Client: A tryptophan sits among histidine and tyrosines on a helical stretch of my target. How does a minibinder fit there? The target is a bacterial tRNA (guanine-N(1)-)-methyltransferase C-terminal domain-containing protein, possibly just one domain.

Target sequence: MLYIALLHYPVPNKEGKTVATAIANMDLHDIARTAKTFGVEKFYVINPVEAQRRLAGLIIGHWREGYGAVYNPSRKDAFEKVEIRSSLKDVLEEITVVHGCRPQLIATGAGMQGKLLSYTGLKELLQRNHLPYLLIFGTGSGIAQEVVNQADHCLEPIRGKNGYNHLPVRAAVAVVLDRVVEIS

Starting binder: MTVKEFINGLTEEEIKKLSVVVRPDPDHEVGTDDLLKFYEDFAYAYDDLGSEEDEKLAQEAFIEIKTEFLNN

Computed backbone of the complex, before any changes:
């Protein structure tokens, strides 16, 4: 059972200070469509800023319940995958209630080091059992080290030719899901 | 009503309310040009902005969403 989360907090800024980032409209659309395509259980958008969650909720409402759902029924289907939460802790507690066990937390990011979980390794874990897994993607400069430290696994980064590793997050989600989700 | 007309009719208080979600940098003031760029990003979700129908729908949706945000 695979879940994904986009973290807007905690995120380091260029000075290393922990900040929250703004929710991007096209991240909501593109990641929701990707999540639907690959059969992800839910796509969590995590932001502690109430105004950000309220605006995102109005956008999601337009495409899920409003005229956007009439205009584009397939977009409505994708947006049914999206949930907005204030913290990673709340997401982990929610998934734990649904499955009766804590999800395995998988950190992602361009700078991941150490003992890395391979794409093949994660694909095998997802096929082997029905345990819950949560893939965490960061915004801005990536996820904060405190989140990496609490993860059960760190996924190997996407590697480009000559070391280029700067995909926008909505593309990184699609690449990761295509590598780890078996679609027949 | 067009999105340009909507934005030009906003009060300073309404622009300040919207600035929290448009631009996280506290050192820059949010102006009408920033809000227009925010509309352009929103409208990208519509299939054919070259058509009068899709452009009208995108503008109406943006205005409705921002009006609801400002009222709460």
């Amino acid at each position: 059972m695979l879940y994904i989360a986009l973290l807007h907090y905690p995120v380091p800024n260029k000075e290393g200070k922990t900040v929250a980032t703004a929710i991007a409209n096209m991240d909501l659309h593109d990641i929701a469509r990707t999540a639907k395509t690959f059969g992800v259980e839910k796509f969590y958008v995590i932001n502690p800023v109430e105004a950000q969650r309220r605006l995102a909720g109005l956008i999601i409402g337009h495409w899920r319940e409003g005229y956007g759902a009439v205009y584009n029924p397939s977009r409505k289907d994708a947006f049914e995958k999206v949930e907005i939460r204030s913290s990673l802790k709340d997401v982990l507690e929610e998934i734990t209630v649904v499955h009766g066990c804590r999800p395995q937390l998988i950190a992602t990011g361009a700078g991941m080091q150490g003992k890395l979980l391979s794409y093949t390794g994660l694909k095998e874990l997802l096929q082997r059992n029905h345990l819950p897994y949560l893939l965490i993607f960061g915004t801005g400069s990536g996820i904060a080290q405190e989140v990496v430290n609490q993860a059960d696994h760190c996924l190997e980064p996407i590697r480009g030719k000559n070391g280029y590793n700067h995909l926008p997050v909505r593309a990184a989600v699609a690449v990761v899901l295509d590598r780890v989700v078996e679609i027949s | 009503m067009t999105v340009k007309e909507f934005i030009n009719g906003l009060t300073e208080e309404e622009i300040k309310k919207l600035s929290v979600v448009v631009r996280p940098d506290p050192d820059h003031e949010v102006g009408t040009d920033d809000l227009l760029k925010f509309y352009e990003d929103f409208a990208y979700a519509y299939d054919d902005l070259g058509s009068e129908e899709d452009e009208k729908l995108a503008q109406e949706a943006f205005i409705e969403i921002k009006t609801e945000f400002l009222n709460n």

Consultant: That tryptophan is the target's W63, with H62, Y67 and Y71 nearby. The site also includes L55, L58 and I59, and a patch around N25 and M26. All structures and outcomes here come from computation, not experiment. Each step mutates the parent, the best binder so far.

Client: What does I65N+E68F do in the binder's fourth helix?

Consultant: It underperforms badly in silico, leaving no reliable pose. The parent's I65 rests against target L58, I59 and H62, and its E68 against L58. A polar asparagine may suit that greasy patch poorly, though the bulky phenylalanine could also be responsible.

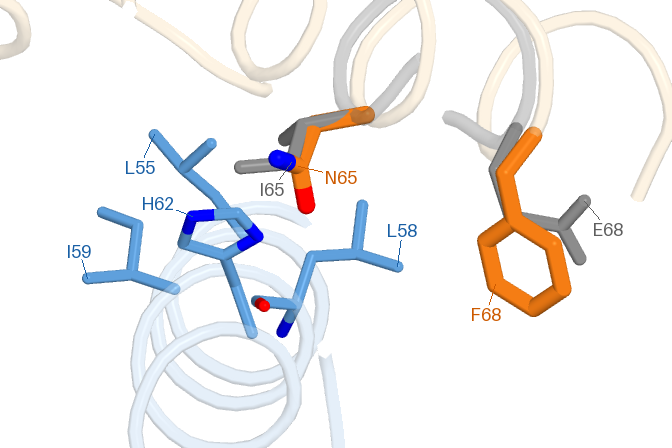
I65N+E68F near target L55, L58, I59 and H62, with old side chains gray, new ones orange and target residues blue. Dashes in these pictures mark polar contacts in a single prediction; some don't hold up in repeat predictions, and the text doesn't count them.

Client: And V21I+A61D?

Consultant: Predicted affinity is higher, so this becomes the parent. In the second helix, I21 keeps valine's contacts with target A51 and L55 and adds a backbone hydrogen bond to Q52. D61 hydrogen-bonds to target H62, which alanine only touched. Binder D41 also gains bonds to the backbone of target N25 and M26. Either mutation could account for the gain.

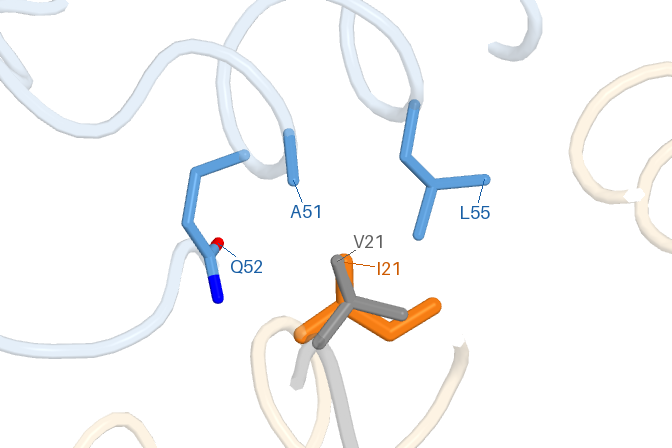
V21I beside target A51, Q52 and L55.

Client: How does Y44Q+L57V compare?

Consultant: It scores far below the parent. In the third helix, Q44 still touches target M26 but loses tyrosine's packing and hydrogen bond with D30. In the fourth, V57 reaches target Y67 but no longer Y71. Valine's shorter reach and weaker helix preference are plausible causes, though the mutations aren't separated.

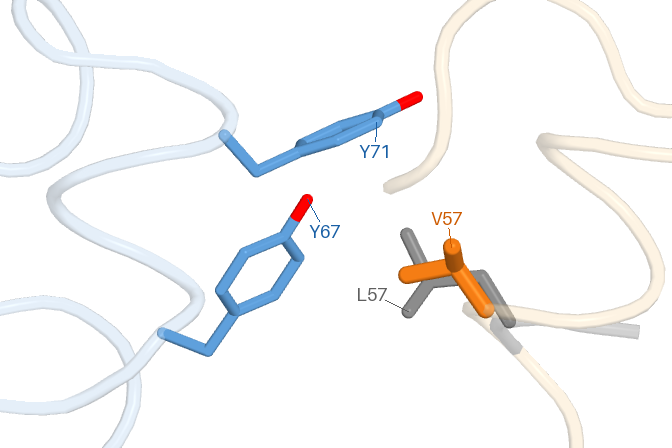
L57V with target Y67 and Y71.

Client: What about A45G+F69Y+N72L?

Consultant: By the model, it is much less likely to bind, and its placement is uncertain. The parent's A45 nestles against target H29 and W63, its F69 covers A51, R54, L55 and L58, and its N72 grazes R54. Glycine removes a methyl group and may loosen the third helix, but I can't single it out.

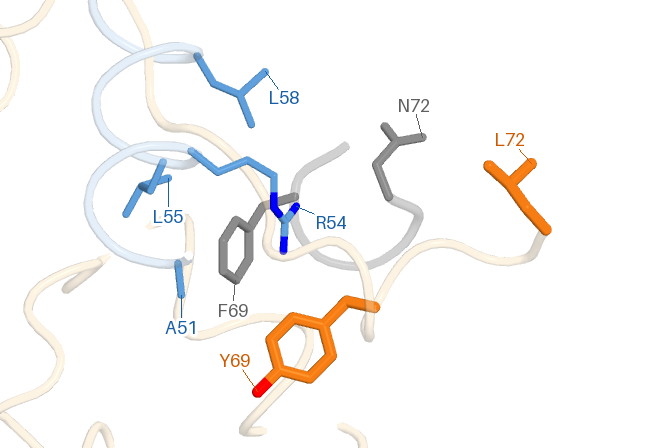
F69Y+N72L, laid onto the parent's pose, with target A51, R54, L55 and L58.

Client: Suppose F69Y comes in I15F+D61Y+F69Y instead?

Consultant: That step is computed to be unfavorable. Y69 keeps target A51 and R54 but loses L55 and L58, perhaps because its hydroxyl fits poorly there. Y61 trades the hydrogen bond to target H62 for one to W63. Position 15 has no lasting target contact either way, and a new salt bridge from binder D27 to target K17 doesn't rescue the design.

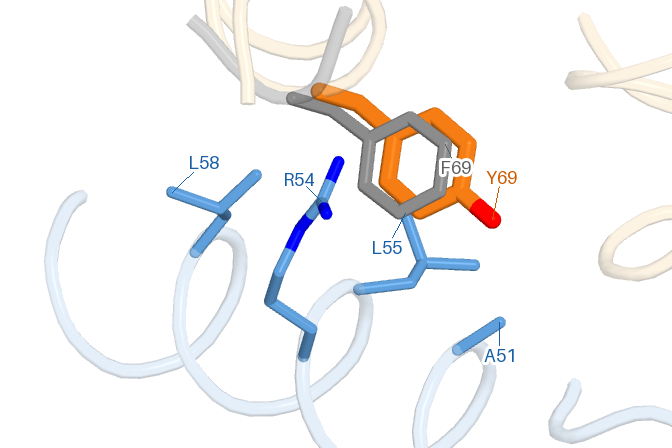
F69Y against target A51, R54, L55 and L58.

Client: Does I21L+P24K change anything?

Consultant: It scores level with the parent, which stays. L21 keeps isoleucine's contacts and also leans on target Q52. K24 gives up proline's loop contacts with target T21 and A22, and binder F69 slips off L58. These changes may be minor, or may cancel.

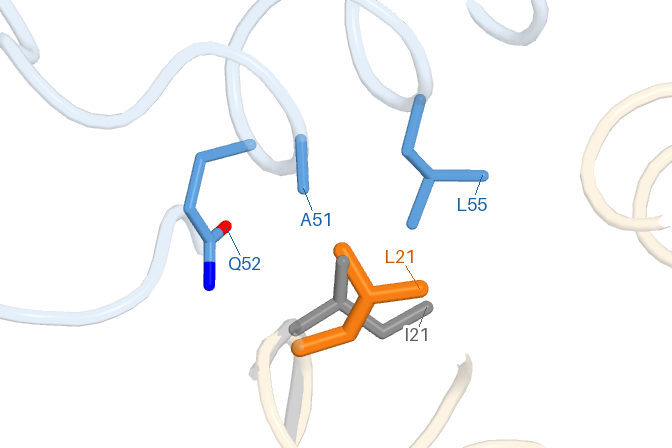
I21L beside target A51, Q52 and L55.

Client: Where does I65T+E68A land?

Consultant: Below the parent in predicted affinity. I65 lay against target L58 and H62, whereas the smaller, more polar T65 only brushes L55 and L58. A68 still touches target L58, but binder F69 no longer does. Together with the asparagine variant, this suggests that position 65 needs hydrophobic bulk.

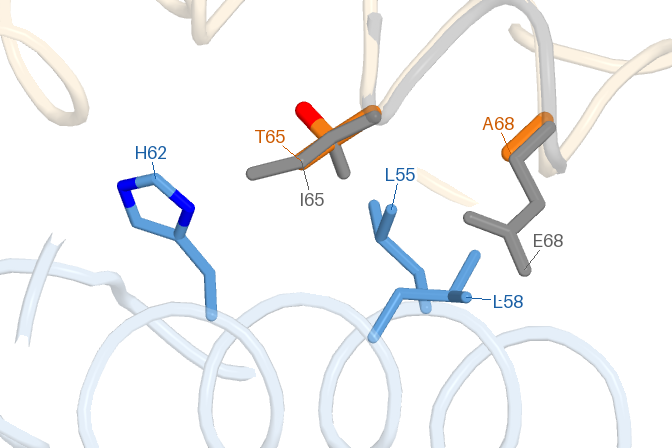
I65T+E68A with target L55, L58 and H62.

Client: And Y46F+E68K?

Consultant: It underperforms by a wide margin in silico. In the loop after the third helix, F46 still lies against target W63 and Y71, but lacks the hydroxyl that bonded to H62. K68 reverses a charge and scarcely reaches target L58. The lost hydrogen bond is a reasonable suspect, though it isn't isolated.

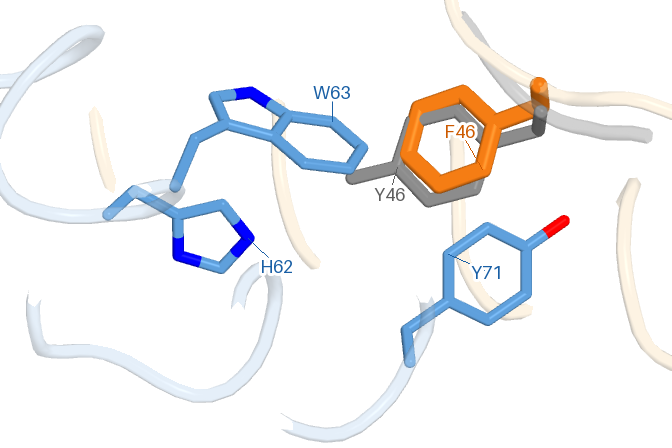
Y46F among target H62, W63 and Y71.

Client: What happens with Y44W+D47I+E68Q?

Consultant: It scores far lower, and no dependable pose emerges. In the parent, Y44 meets target M26 and D30, D47 makes a backbone hydrogen bond to Y71, and E68 touches L58. Tryptophan might crowd its site, or branched isoleucine might distort the loop, but without a pose these remain guesses.

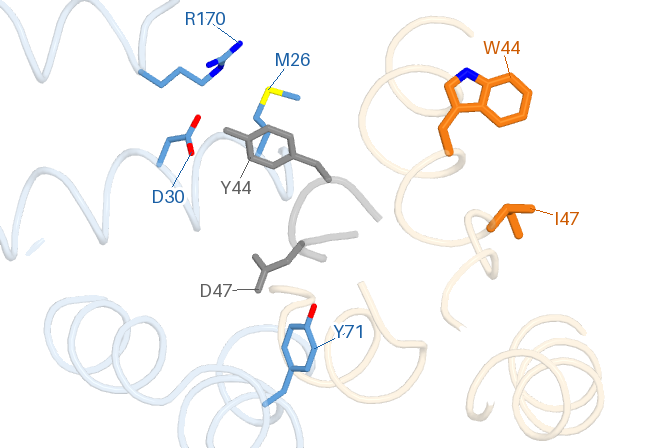
Y44W+D47I, laid onto the parent's pose, with target M26, D30, Y71 and R170.

Client: How about L57I+K66I?

Consultant: This one outperforms the parent in silico and replaces it. I57 touches both target Y67 and Y71, as leucine did. I66 only skims target L55, where lysine made firmer contact, and binder I65 loses L58. The contacts don't explain the improvement.

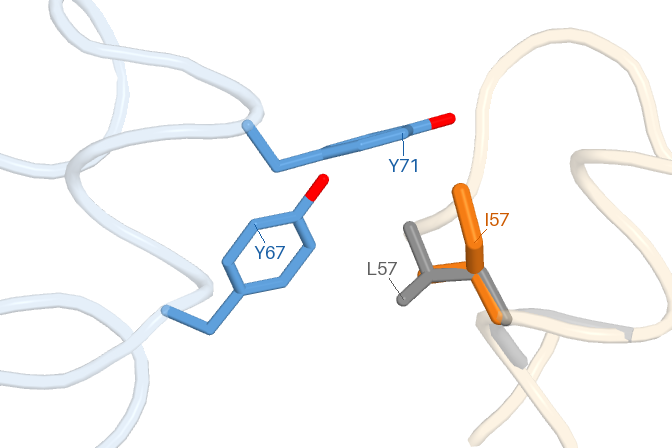
L57I with target Y67 and Y71.

Client: What follows from D47F+E68K+F69L?

Consultant: Predicted affinity is lower. L69 holds target R54, L55 and L58 but misses A51, which the larger ring reached. F47 keeps the backbone bond to target Y71 and adds packing there, while binder D54 loses its own packing on that ring. K68 still touches target L58. The drop is smaller than for Y46F+E68K, hinting that Y46F matters in that pair.

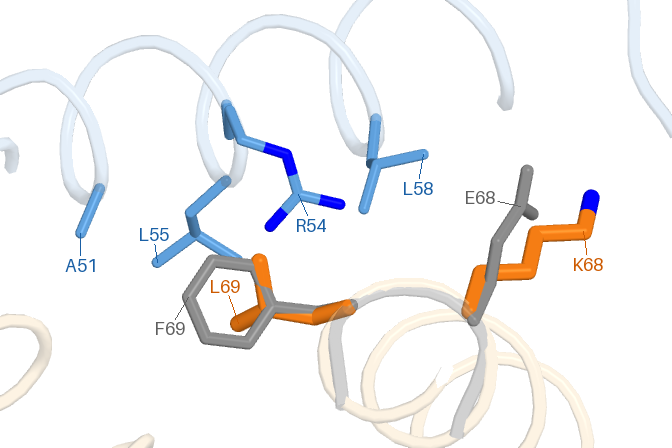
E68K+F69L beside target A51, R54, L55 and L58.

Client: And T32I+Y44S+I57L?

Consultant: It is computed to be favorable and becomes the parent. The restored L57 still spans target Y67 and Y71, and position 32 stays off the interface. S44 keeps target M26 but loses D30. Elsewhere, binder D41 gains packing on M26, I65 on I59, and F42 on N25 in place of a backbone bond. A small serine may let the helix settle closer. Evidently the D30 bond is dispensable here, which casts more suspicion on L57V in Y44Q+L57V.

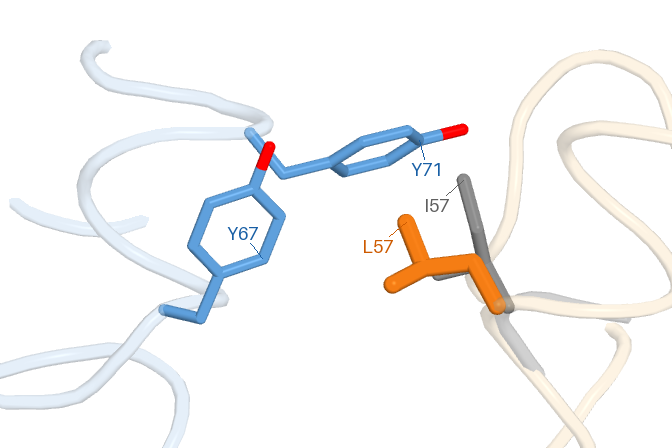
I57L with target Y67 and Y71.

Client: What does the model make of D41N+S44E+Y46K?

Consultant: Binding becomes far less likely, by the model. D41 hydrogen-bonded to the backbone of target N25 and M26, an arrangement that suits a carboxylate, and N41 hardly touches either. E44 keeps target M26. K46 retains W63 but loses H62 and Y71, and binder D47 loses its bond to Y71. Both regions are disturbed, so either could explain the drop.

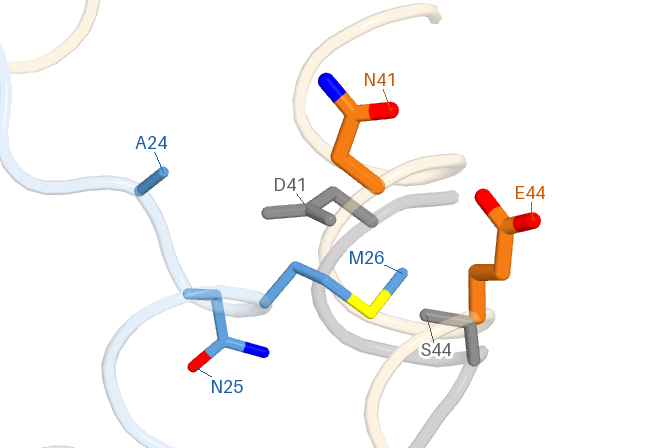
D41N+S44E near target A24, N25 and M26.

Client: How does I21T+F69L fare?

Consultant: It scores below the parent. T21 preserves the backbone bond to target Q52 and the contact with L55, though it is more polar. L69 again misses target A51, and this time also loses the backbone bond to R54. Both designs with F69L decline, which points toward a preference for phenylalanine.

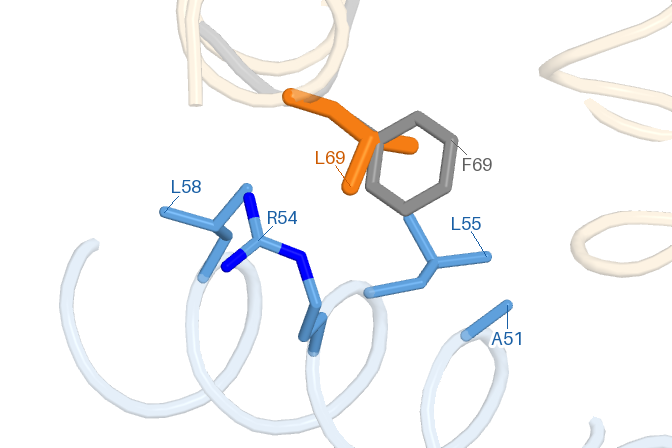
F69L against target A51, R54, L55 and L58.

Client: And D54E+L57A+E68L?

Consultant: The combination underperforms in silico. E54 keeps aspartate's hydrogen bond and packing with target Y71, and L68 still meets L58. A57, however, has no sustained contact with either target Y67 or Y71. As with valine, a side chain too short to span both rings is the likeliest explanation.

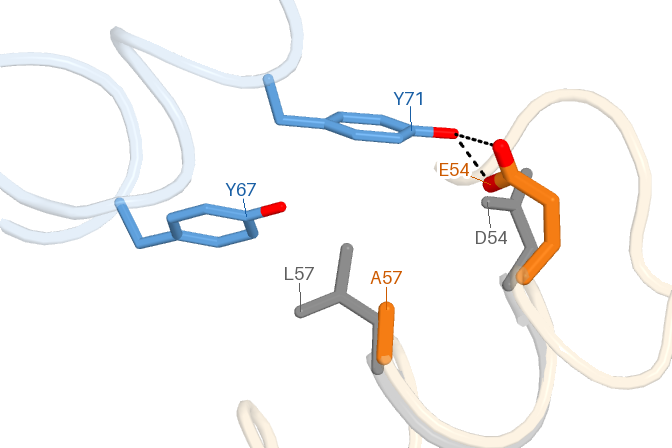
D54E+L57A with target Y67 and Y71.

Client: What about Y46F+F69R+N72K?

Consultant: Predicted affinity is much lower, and the binder shifts position. F46 leaves target W63 and Y71 for L58, I59 and H62, without tyrosine's hydrogen bond. R69 finds no stable partner, plausibly because a positive charge suits neither the target's leucines nor its R54. K72 forms a salt bridge with target E50, but that doesn't compensate.

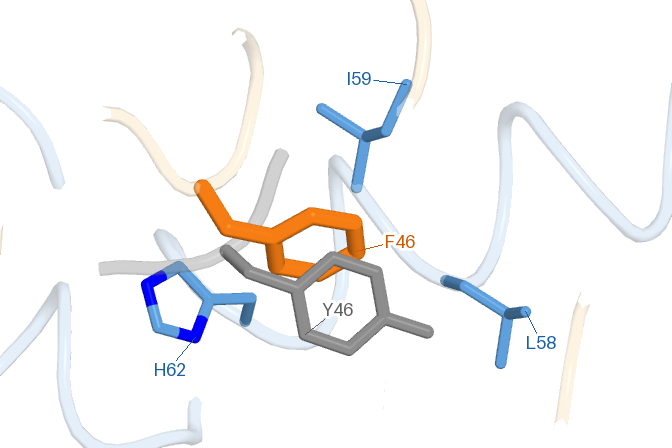
Y46F with target L58, I59 and H62, the old binder laid onto the new pose.

Client: Which design comes out best overall?

Consultant: The one from the T32I+Y44S+I57L step. It carries V21I+T32I+Y44S+A61D+K66I relative to the start, scores far above it, and has a confidently predicted interface.

Final binder: MTVKEFINGLTEEEIKKLSVIVRPDPDHEVGIDDLLKFYEDFASAYDDLGSEEDEKLAQEDFIEIITEFLNN

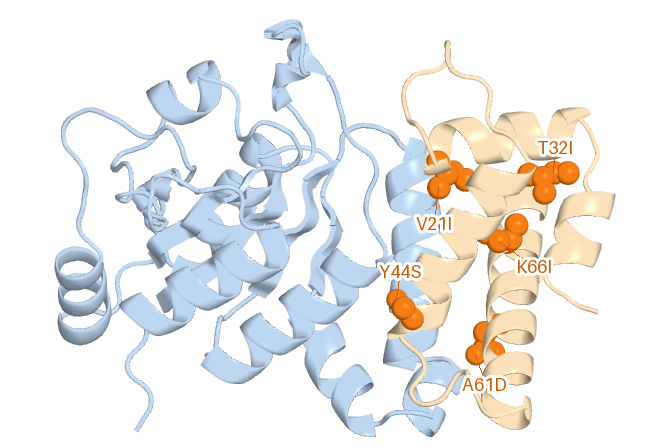
The whole final complex, with the target pale blue, the binder pale orange and side chains that differ from the start as orange spheres.

Client: So what does this target want from a binder?

Consultant: Since mutations come in groups, individual preferences are inferences. Around target H62, W63, Y67 and Y71, the predictions favor tyrosine at binder position 46, for both its ring and its hydroxyl, and leucine or isoleucine at 57. Aspartates at 54 and 61 supply hydrogen bonds to Y71 and H62.

Along the target's hydrophobic stretch from A51 to I59, they favor phenylalanine at binder position 69, isoleucine at 65, and isoleucine or leucine at 21. Near target N25, M26 and H29, they favor aspartate at binder position 41 and alanine at 45, with serine fitting at 44.

They argue against removing the hydroxyl at 46, shortening 57, putting polar residues at 65, or replacing the carboxylate at 41 or the phenylalanine at 69. New salt bridges at the edge don't make up for losses in these central contacts.